The target was the catalytic chain of ferredoxin-thioredoxin reductase.

Target sequence: MIESYSDSFVAMKKFAETYAKRTNTFFCNDLSITQIVLEGLAKHKDEYGAPLCPCRHYDDKSEEVASTYWNCPCVPMRERKECHCMLFLTKDNEFAGSSQTL

Starting nanobody, numbered sequentially rather than by an antibody scheme: EVQLLESGGGLVQPGGSLRLSCAASGFTFRIYFMSWVRQAPGKGPEWVSGIDRYGDYSYYADSVKGRFTISRDNSKNTLYLQMNSLRAEDTAVYYCARSILWPGIENIDYRGQGTLVTVSS

Backbone model:
């Protein structure tokens, strides 16, 4: 059977590829980590209506979605290129790969 | 092959303390979120505590907050759980677990065989 990706995953993949290029950041040198993170973002988008970061603890995900702070691209990433998921890595990060496409 | 080997469990009286260790091998330890999950007899698994890949952020279930402390030493590939003020309801098999995403039960991709903690008079 051909594995199908959800609409949300496809949207998150396209977003991540575009955003990495715009911000001069790179996916992890292990792209399986990139895949897992995009799946987590897609799951949160489907379940909560926004791509809430899947790499943080939340007491109430609906409230966090409403606050927008941790919706990808989160405020720490937008302000200082700080990605807790290792999705968008600056070139000097030891885990940064060379790829901006999955 | 990935291995997570828990140790430090045993029999302890209520109010006592134990320190659990988890030795990791076969993977790059410092890229994973780590967690402790416990399973009491006849119950489903319960997430206890998690710690980020750098050891900067740690989180606890309400039932253990203030009594347990999770930590990691990335130079030794080891995860720890300091358990203080133990209660009978803390009796369970404790498992060390890893994940790429924030660790909930559903995000764990590997766990060890566990170490039994029994809190009893």
């Amino acid at each position: 059977m051909i594995e199908s990706y959800s609409d949300s995953f496809v949207a998150m993949k396209k977003f991540a590829e575009t955003y990495a290029k715009r911000t001069n950041t790179f996916f992890c040198n292990d792209l399986s980590i990139t895949q897992i993170v995009l799946e987590g973002l897609a799951k949160h988008k489907d379940e909560y209506g926004a791509p809430l970061c899947p790499c943080r603890h939340y007491d109430d995900k609906s409230e966090e979605v409403a606050s927008t702070y941790w919706n990808c691209p989160c405020v720490p990433m937008r302000e200082r290129k700080e990605c807790h998921c290792m999705l968008f890595l600056t070139k000097d990060n030891e885990f940064a790969g060379s790829s901006q496409t999955l | 092959e990935v291995q997570l080997l828990e140790s430090g469990g045993g029999l302890v009286q209520p109010g006592g303390s134990l320190r659990l260790s988890c030795a990791a091998s076969g993977f790059t330890f410092r890229i994973y979120f780590m967690s402790w999950v416990r399973q009491a007899p006849g119950k489903g698994p319960e997430w206890v505590s998690g710690i980020d890949r750098y050891g900067d952020y740690s989180y606890y279930a309400d039932s253990v907050k203030g009594r347990f402390t999770i930590s990691r030493d990335n130079s030794k590939n080891t995860l720890y759980l300091q358990m203080n003020s133990l209660r009978a309801e803390d009796t369970a098999v404790y498992y060390c677990a890893r994940s790429i995403l924030w660790p909930g039960i559903e995000n764990i991709d590997y766990r060890g065989q566990g170490t039994l903690v029994t809190v009893s008079s």

All structures and binding effects were computed, and only experiments could confirm them.

The first variant changed binder tryptophan 102 to methionine. In CDR3, the tryptophan lay against target Cys55, Arg56 and His57 and shared a backbone hydrogen bond with Pro54. The replacement was predicted to impair binding. Methionine kept all these contacts, so they did not explain the loss.

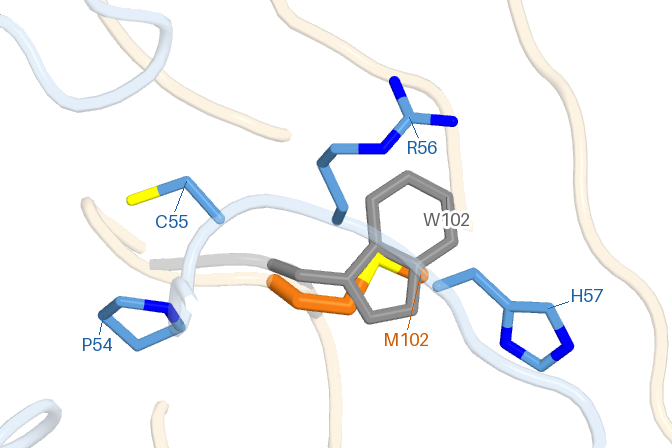
Tryptophan 102 to methionine beside target Pro54 to His57, with the old side chain gray, the new one orange and target residues blue. Throughout, dashed lines are the polar contacts of just the one model drawn; the text follows the consensus of the predictions, so the two can differ.

The next variant changed isoleucines 31 and 100 to alanine and tryptophan 102 to glycine. These had touched target Phe95, helical Ile33 and Ile36, and the Pro54–His57 loop, respectively. Predicted binding was weaker. Binder Ala31 still reached target Phe95, but the shortened CDR3 residues only grazed the surface, a loss that probably outweighed new contacts from binder Trp47, Tyr57 and Tyr59.

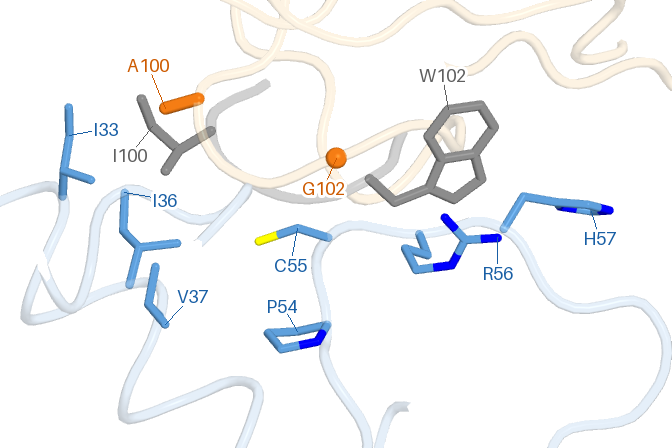
Tryptophan 102 to glycine and isoleucine 100 to alanine, near target Ile33, Ile36 and Pro54 to His57.

Changing phenylalanine 33 to isoleucine removed a CDR1 ring that rested on target Cys55. This was predicted to be neutral, and the starting design remained the incumbent. Isoleucine scarcely reached the cysteine, suggesting that the ring's contact contributed little.

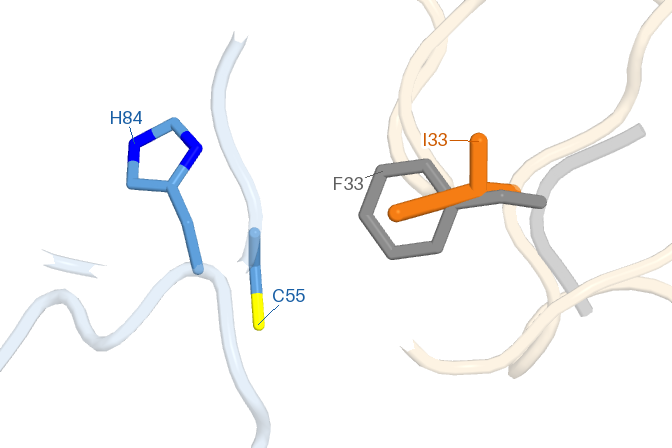
Phenylalanine 33 to isoleucine, near target Cys55 and His84.

Isoleucine 31 to arginine, arginine 53 to tyrosine and tryptophan 102 to phenylalanine came together. Binder Arg53, in CDR2, had hydrogen-bonded to the target's His84 backbone and touched Met86, while the others met target Phe95 and the Pro54–His57 loop. Predicted affinity was far lower. The binder could not be placed reliably, leaving no contacts to interpret.

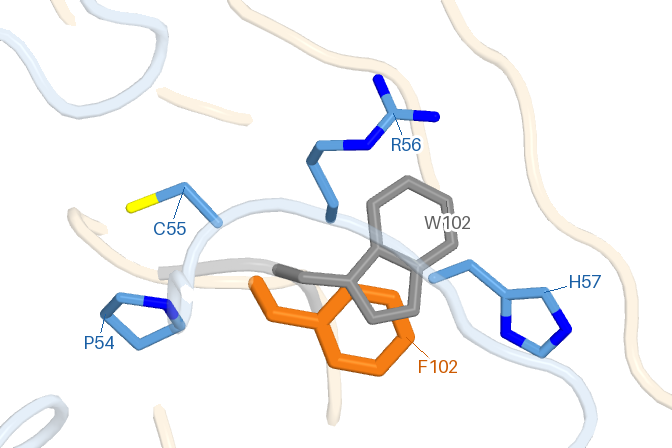
Tryptophan 102 to phenylalanine, beside target Pro54 to His57.

Another variant combined isoleucine 31 to methionine, phenylalanine 33 to isoleucine and isoleucine 100 to valine, at positions touching target Phe95, Cys55 and the Ile33/Ile36 pair, respectively. It was predicted to bind more tightly and became the incumbent. Binder Met31 reached target Met86 as well as Phe95, binder Val100 kept the helix contacts, and binder Ile33 only brushed target Cys55. Methionine's longer, flexible chain may have covered more hydrophobic surface, although its contribution was not isolated.

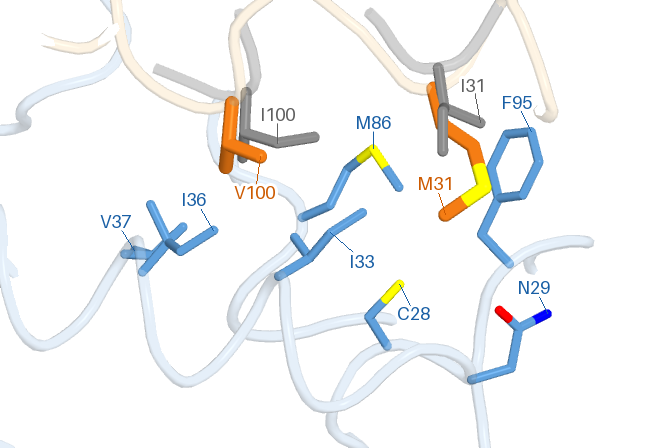
Isoleucine 31 to methionine and isoleucine 100 to valine, near target Ile33, Ile36, Met86 and Phe95.

On this background, arginine 53 to phenylalanine altered the residue engaging the target's His84 backbone and Met86. Predicted binding was much weaker. No dependable pose emerged, though a side chain unable to donate a hydrogen bond was a plausible liability.

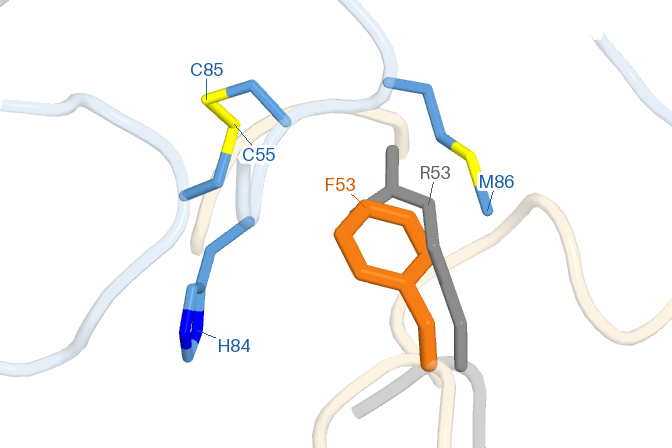
Arginine 53 to phenylalanine, near target His84, Cys85 and Met86.

Threonine 28 to isoleucine and tyrosine 32 to isoleucine accompanied tryptophan 102 to histidine. The threonine had grazed target Phe95, the tyrosine had skimmed target Asp30 and Ile33, and the tryptophan had lined the Pro54–His57 loop. The combination was predicted to be deleterious. Binder Ile28 settled against target Phe95, binder His102 kept the loop contacts, and binder Lys65 paired with target Asp59. Only the faint contacts at position 32 disappeared, so the cause was unclear.

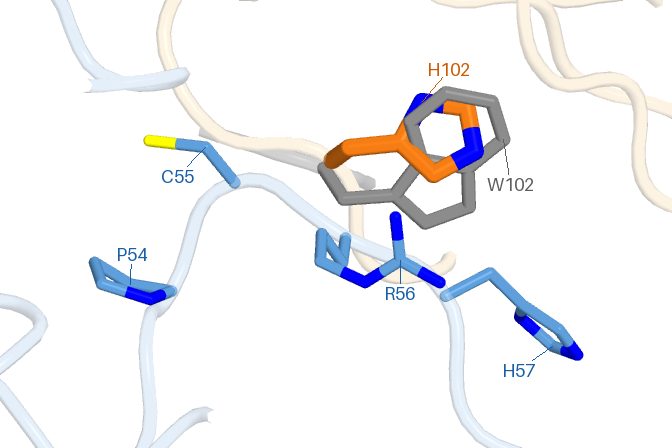
Tryptophan 102 to histidine, beside target Pro54 to His57.

Methionine 31 to histidine changed only the residue spanning target Met86 and Phe95. The variant was predicted to bind far more weakly. Histidine touched both partners, suggesting that its polar, rigid ring suited this hydrophobic patch poorly despite reaching it.

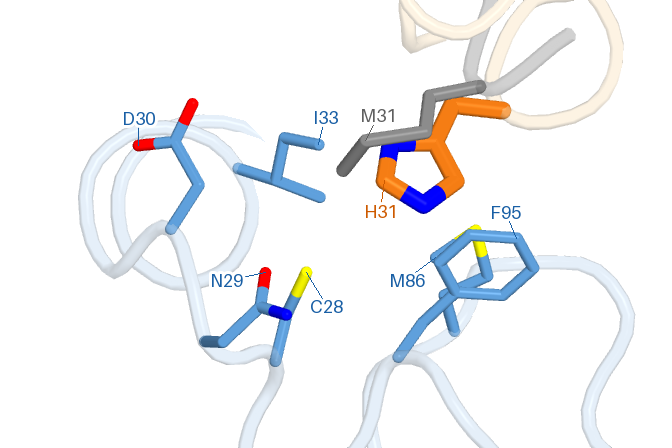
Methionine 31 to histidine, near target Met86 and Phe95.

Next came arginine 53 to isoleucine, valine 100 to tyrosine and tryptophan 102 to glutamate, at positions facing the target's His84/Met86 pair, helix and Pro54–His57 loop, respectively. Predicted affinity fell sharply. Binder Tyr100 kept the helix contacts, while binder Glu102 left target Cys55 and formed a salt bridge with Lys61. Binder Ile53 lost the bond to the target's His84 backbone, perhaps a cost that new contacts from neighboring CDR2 residues could not offset.

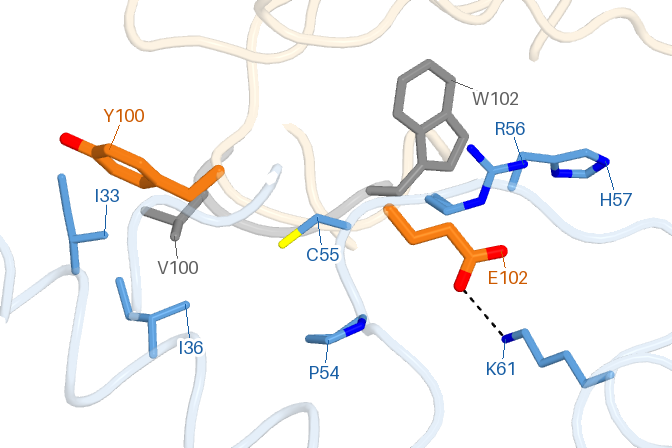
Tryptophan 102 to glutamate and valine 100 to tyrosine, near target Ile33, Ile36, Pro54 to His57 and Lys61.

Tryptophan 102 to methionine was then repeated on the incumbent, where tryptophan still lined the target's Pro54–His57 loop. The replacement was predicted to improve binding and was carried forward. Methionine preserved the loop contacts, binder Tyr59 leaned on target Arg56, and framework Lys65 formed a salt bridge with target Asp59, although binder Asp62 also approached that like charge. The reversal from the first variant suggested that methionine's value depended on the replacements already made at binder positions 31, 33 and 100.

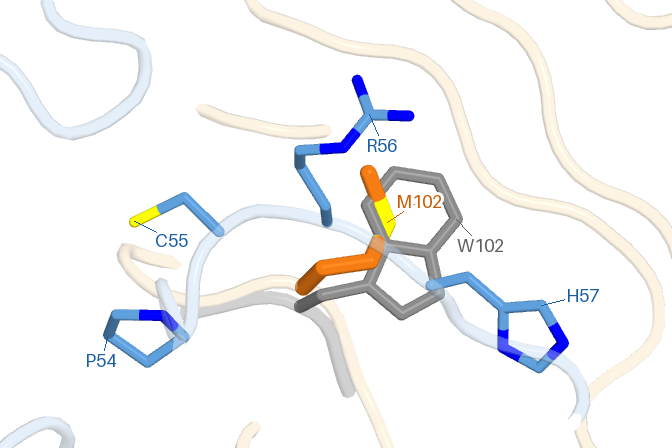
Tryptophan 102 to methionine, beside target Pro54 to His57.

The following variant changed threonine 28 to tyrosine, tyrosine 57 to threonine and valine 100 to isoleucine. These had contacted target Phe95, His84 and the helix, respectively. Predicted affinity was lower. Positions 28 and 100 kept their partners, but binder Thr57 disengaged and binder Lys65 lost its salt bridge, either of which might have mattered.

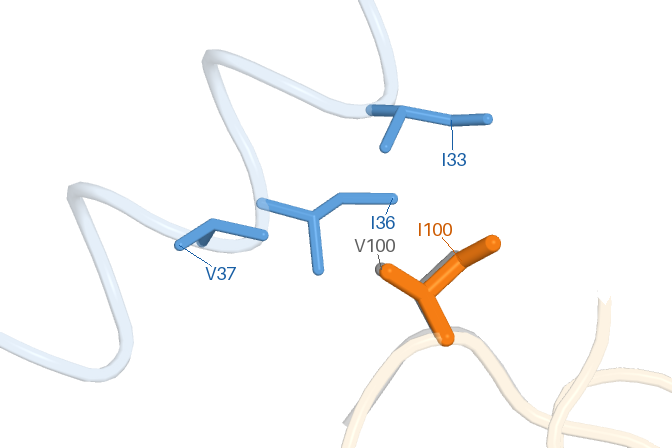
Valine 100 to isoleucine, near target Ile33, Ile36 and Val37.

Arginine 30 to tyrosine, arginine 53 to lysine and tyrosine 57 to asparagine followed. Binder Arg30 had formed a salt bridge with target Glu94 and touched Phe95, while the others engaged the target's His84–Met86 stretch. The set was predicted to impair binding severely. The pose shifted, a hydrogen bond replaced the salt bridge, and binder Asn57 bonded to the target's His57 backbone. Binder Lys53 kept the bond to target His84 but lost Cys85 and Met86, suggesting that hydrogen bonds could not make up for lost packing and charge pairing.

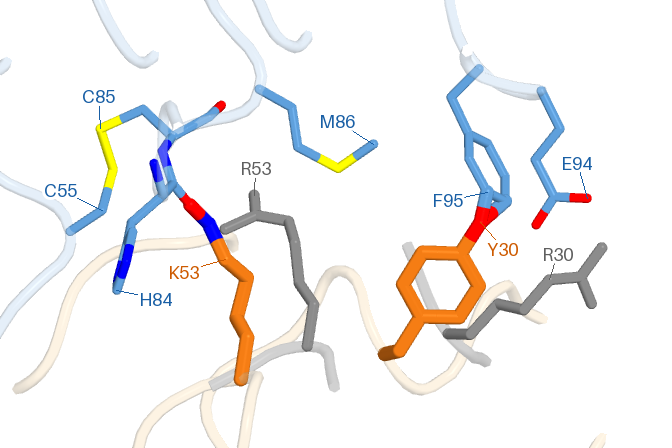
Arginine 53 to lysine and arginine 30 to tyrosine, near target His84 to Met86, Glu94 and Phe95.

Arginine 53 to methionine altered only the residue bonded to the target's His84 backbone and lying along Cys85 and Met86. It was predicted to be strongly deleterious. Of those partners, methionine retained just Met86, implying that a long nonpolar chain could not substitute for arginine's hydrogen-bonding tip.

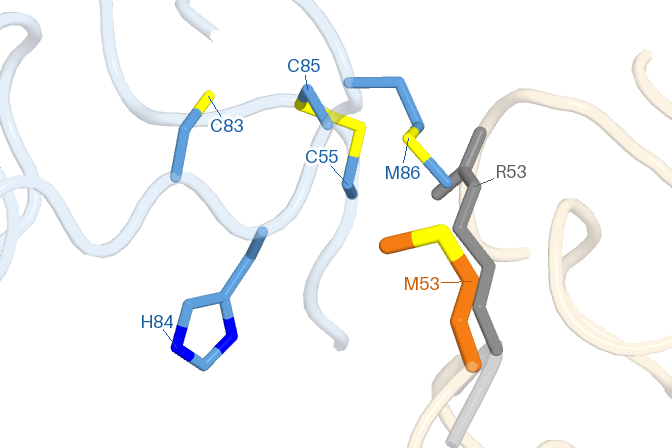
Arginine 53 to methionine, near target His84, Cys85 and Met86.

Tyrosine 32 to methionine was combined with leucine 101 to asparagine and methionine 102 to valine. The tyrosine had skimmed target Asp30 and Ile33, the leucine had nestled among target Ile36, Val37 and Pro54, and the methionine had lined the Pro54–His57 loop. Predicted binding was far weaker. Binder Asn101 bonded to the target's Cys85 backbone but left Ile36 and Pro54, binder Val102 lost its backbone hydrogen bond, and binder Met32 made no lasting contact. Polarity at 101 and branching near the backbone at 102 may both have hurt.

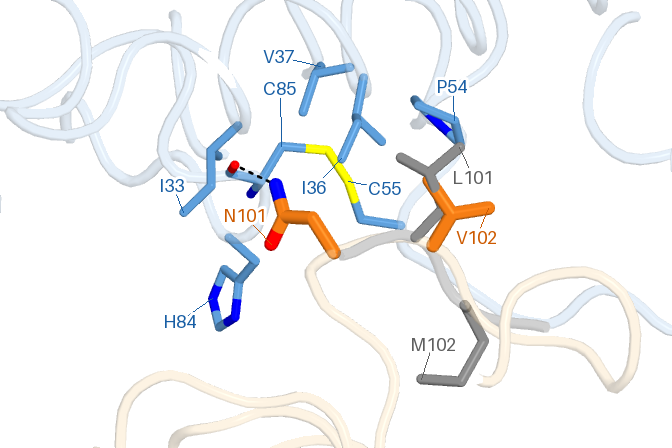
Leucine 101 to asparagine and methionine 102 to valine, near target Ile36, Val37, Pro54 and Cys85.

Methionine 31 to valine, valine 100 to methionine and methionine 102 to isoleucine affected contacts with the target's Met86/Phe95 patch, helix and Pro54–His57 loop, respectively. This variant was predicted to bind much more weakly. In a shifted pose, binder Val31 lost target Met86 and binder Met100 lost target Ile36. Binder Ile102 lacked the backbone hydrogen bond, as valine had, again hinting that beta-branched residues fitted poorly there.

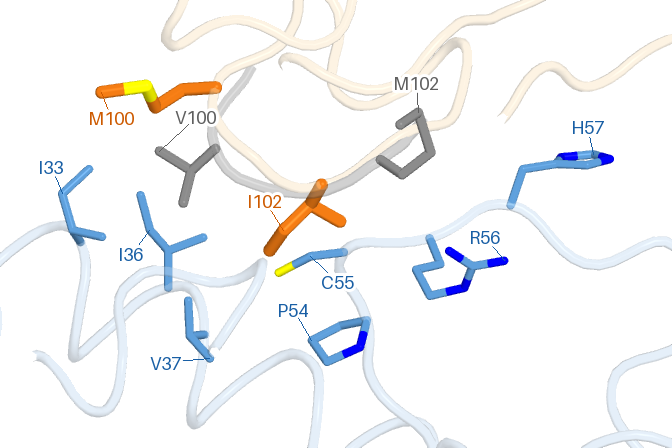
Methionine 102 to isoleucine and valine 100 to methionine, near target Ile33, Ile36 and Pro54 to His57.

Arginine 53 to tyrosine was next made alone, at the contact with target His84, Cys85 and Met86. Predicted affinity dropped. Tyrosine kept the backbone hydrogen bond but lost target Cys85, and binder Met31 parted from target Met86. The hydroxyl's ability to preserve that bond may explain why the penalty was smaller than with phenylalanine or methionine.

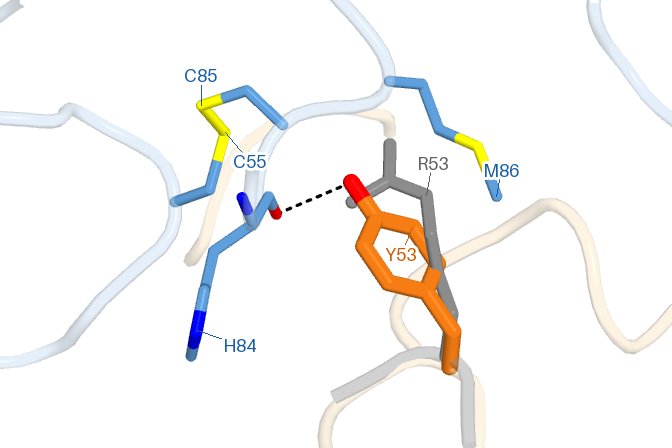
Arginine 53 to tyrosine, near target His84, Cys85 and Met86.

Another variant changed serine 58 to threonine in CDR2, with proline 103 to glycine and isoleucine 105 to leucine in CDR3. The proline had brushed target His57, and the others had no stable partner. The combination was predicted to be beneficial and became the incumbent. None of the new residues held a target contact, but binder Glu106 gained a salt bridge with target Lys43. A more flexible CDR3 might have allowed this, though no replacement was tested separately.

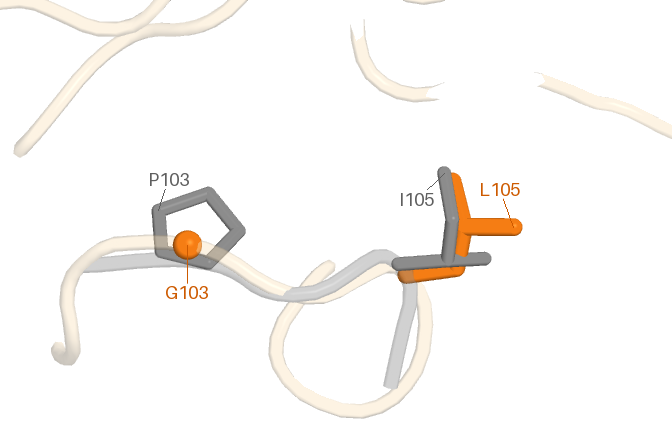
Proline 103 to glycine and isoleucine 105 to leucine, with no target residue near enough to show.

Valine 100 to isoleucine, leucine 101 to glycine and asparagine 107 to aspartate were then introduced. The first two had together covered target Ile33, Ile36, Val37 and Pro54, while the asparagine had no regular partner. Predicted affinity was much lower. Binder Ile100 retained only target Ile36, binder Gly101 hardly reached target Pro54, and binder Asp107 remained unengaged. Removing leucine's hydrophobic bulk was a likely contributor.

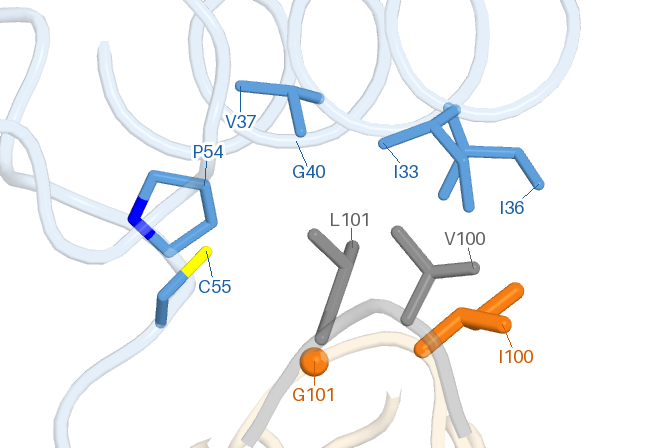
Leucine 101 to glycine and valine 100 to isoleucine, near target Ile33, Ile36, Val37 and Pro54.

Arginine 30 to phenylalanine came with tyrosine 57 to valine and tyrosine 59 to aspartate. The old residues had engaged target Glu94 and Phe95, His84, and Arg56 and His57, respectively. The replacements were predicted to impair binding greatly. Binder Phe30 covered target Met86 and Phe95, and binder Val57 and Asp59 both met target His57. These gains probably could not offset the lost salt bridges from binder positions 30 and 65, or position 59's lost hydrogen bond to target Arg56.

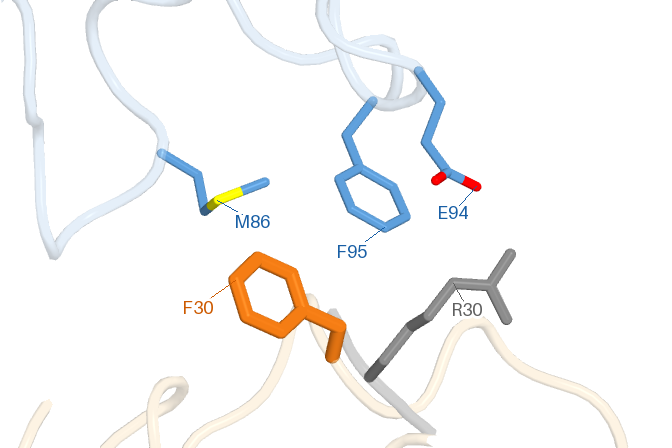
Arginine 30 to phenylalanine, near target Met86, Glu94 and Phe95.

The best design overall carried isoleucine 31 to methionine, phenylalanine 33 to isoleucine, serine 58 to threonine, isoleucine 100 to valine, tryptophan 102 to methionine, proline 103 to glycine and isoleucine 105 to leucine. Its interface was modelled with confidence, and its predicted binding was far stronger than that of the starting design.

Final sequence: EVQLLESGGGLVQPGGSLRLSCAASGFTFRMYIMSWVRQAPGKGPEWVSGIDRYGDYTYYADSVKGRFTISRDNSKNTLYLQMNSLRAEDTAVYYCARSVLMGGLENIDYRGQGTLVTVSS

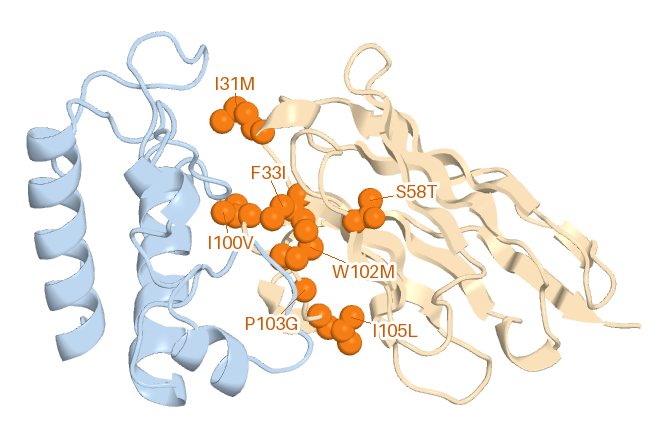
The final complex, with the target pale blue, the binder pale orange and side chains that differ from the start as orange spheres.

Overall, the predictions favored aliphatic side chains on the target's hydrophobic surfaces: binder Met31 across target Met86 and Phe95, and binder Val100 and Leu101 against the helix bearing target Ile33, Ile36 and Val37. At binder position 102 they favored a residue that lined the target loop and preserved the backbone bond to Pro54, with methionine overtaking tryptophan only after other replacements. Arginine was preferred at binder position 53, where it combined a bond to the target's His84 backbone with packing along Cys85 and Met86. Evidence from combined replacements also supported binder Tyr57 and Tyr59, and salt bridges from binder Arg30, Lys65 and Glu106 to target Glu94, Asp59 and Lys43, respectively. The predictions argued most directly against histidine at binder position 31 and against replacing Arg53, and more tentatively against a tiny or polar residue at 101 or a beta-branched one at 102.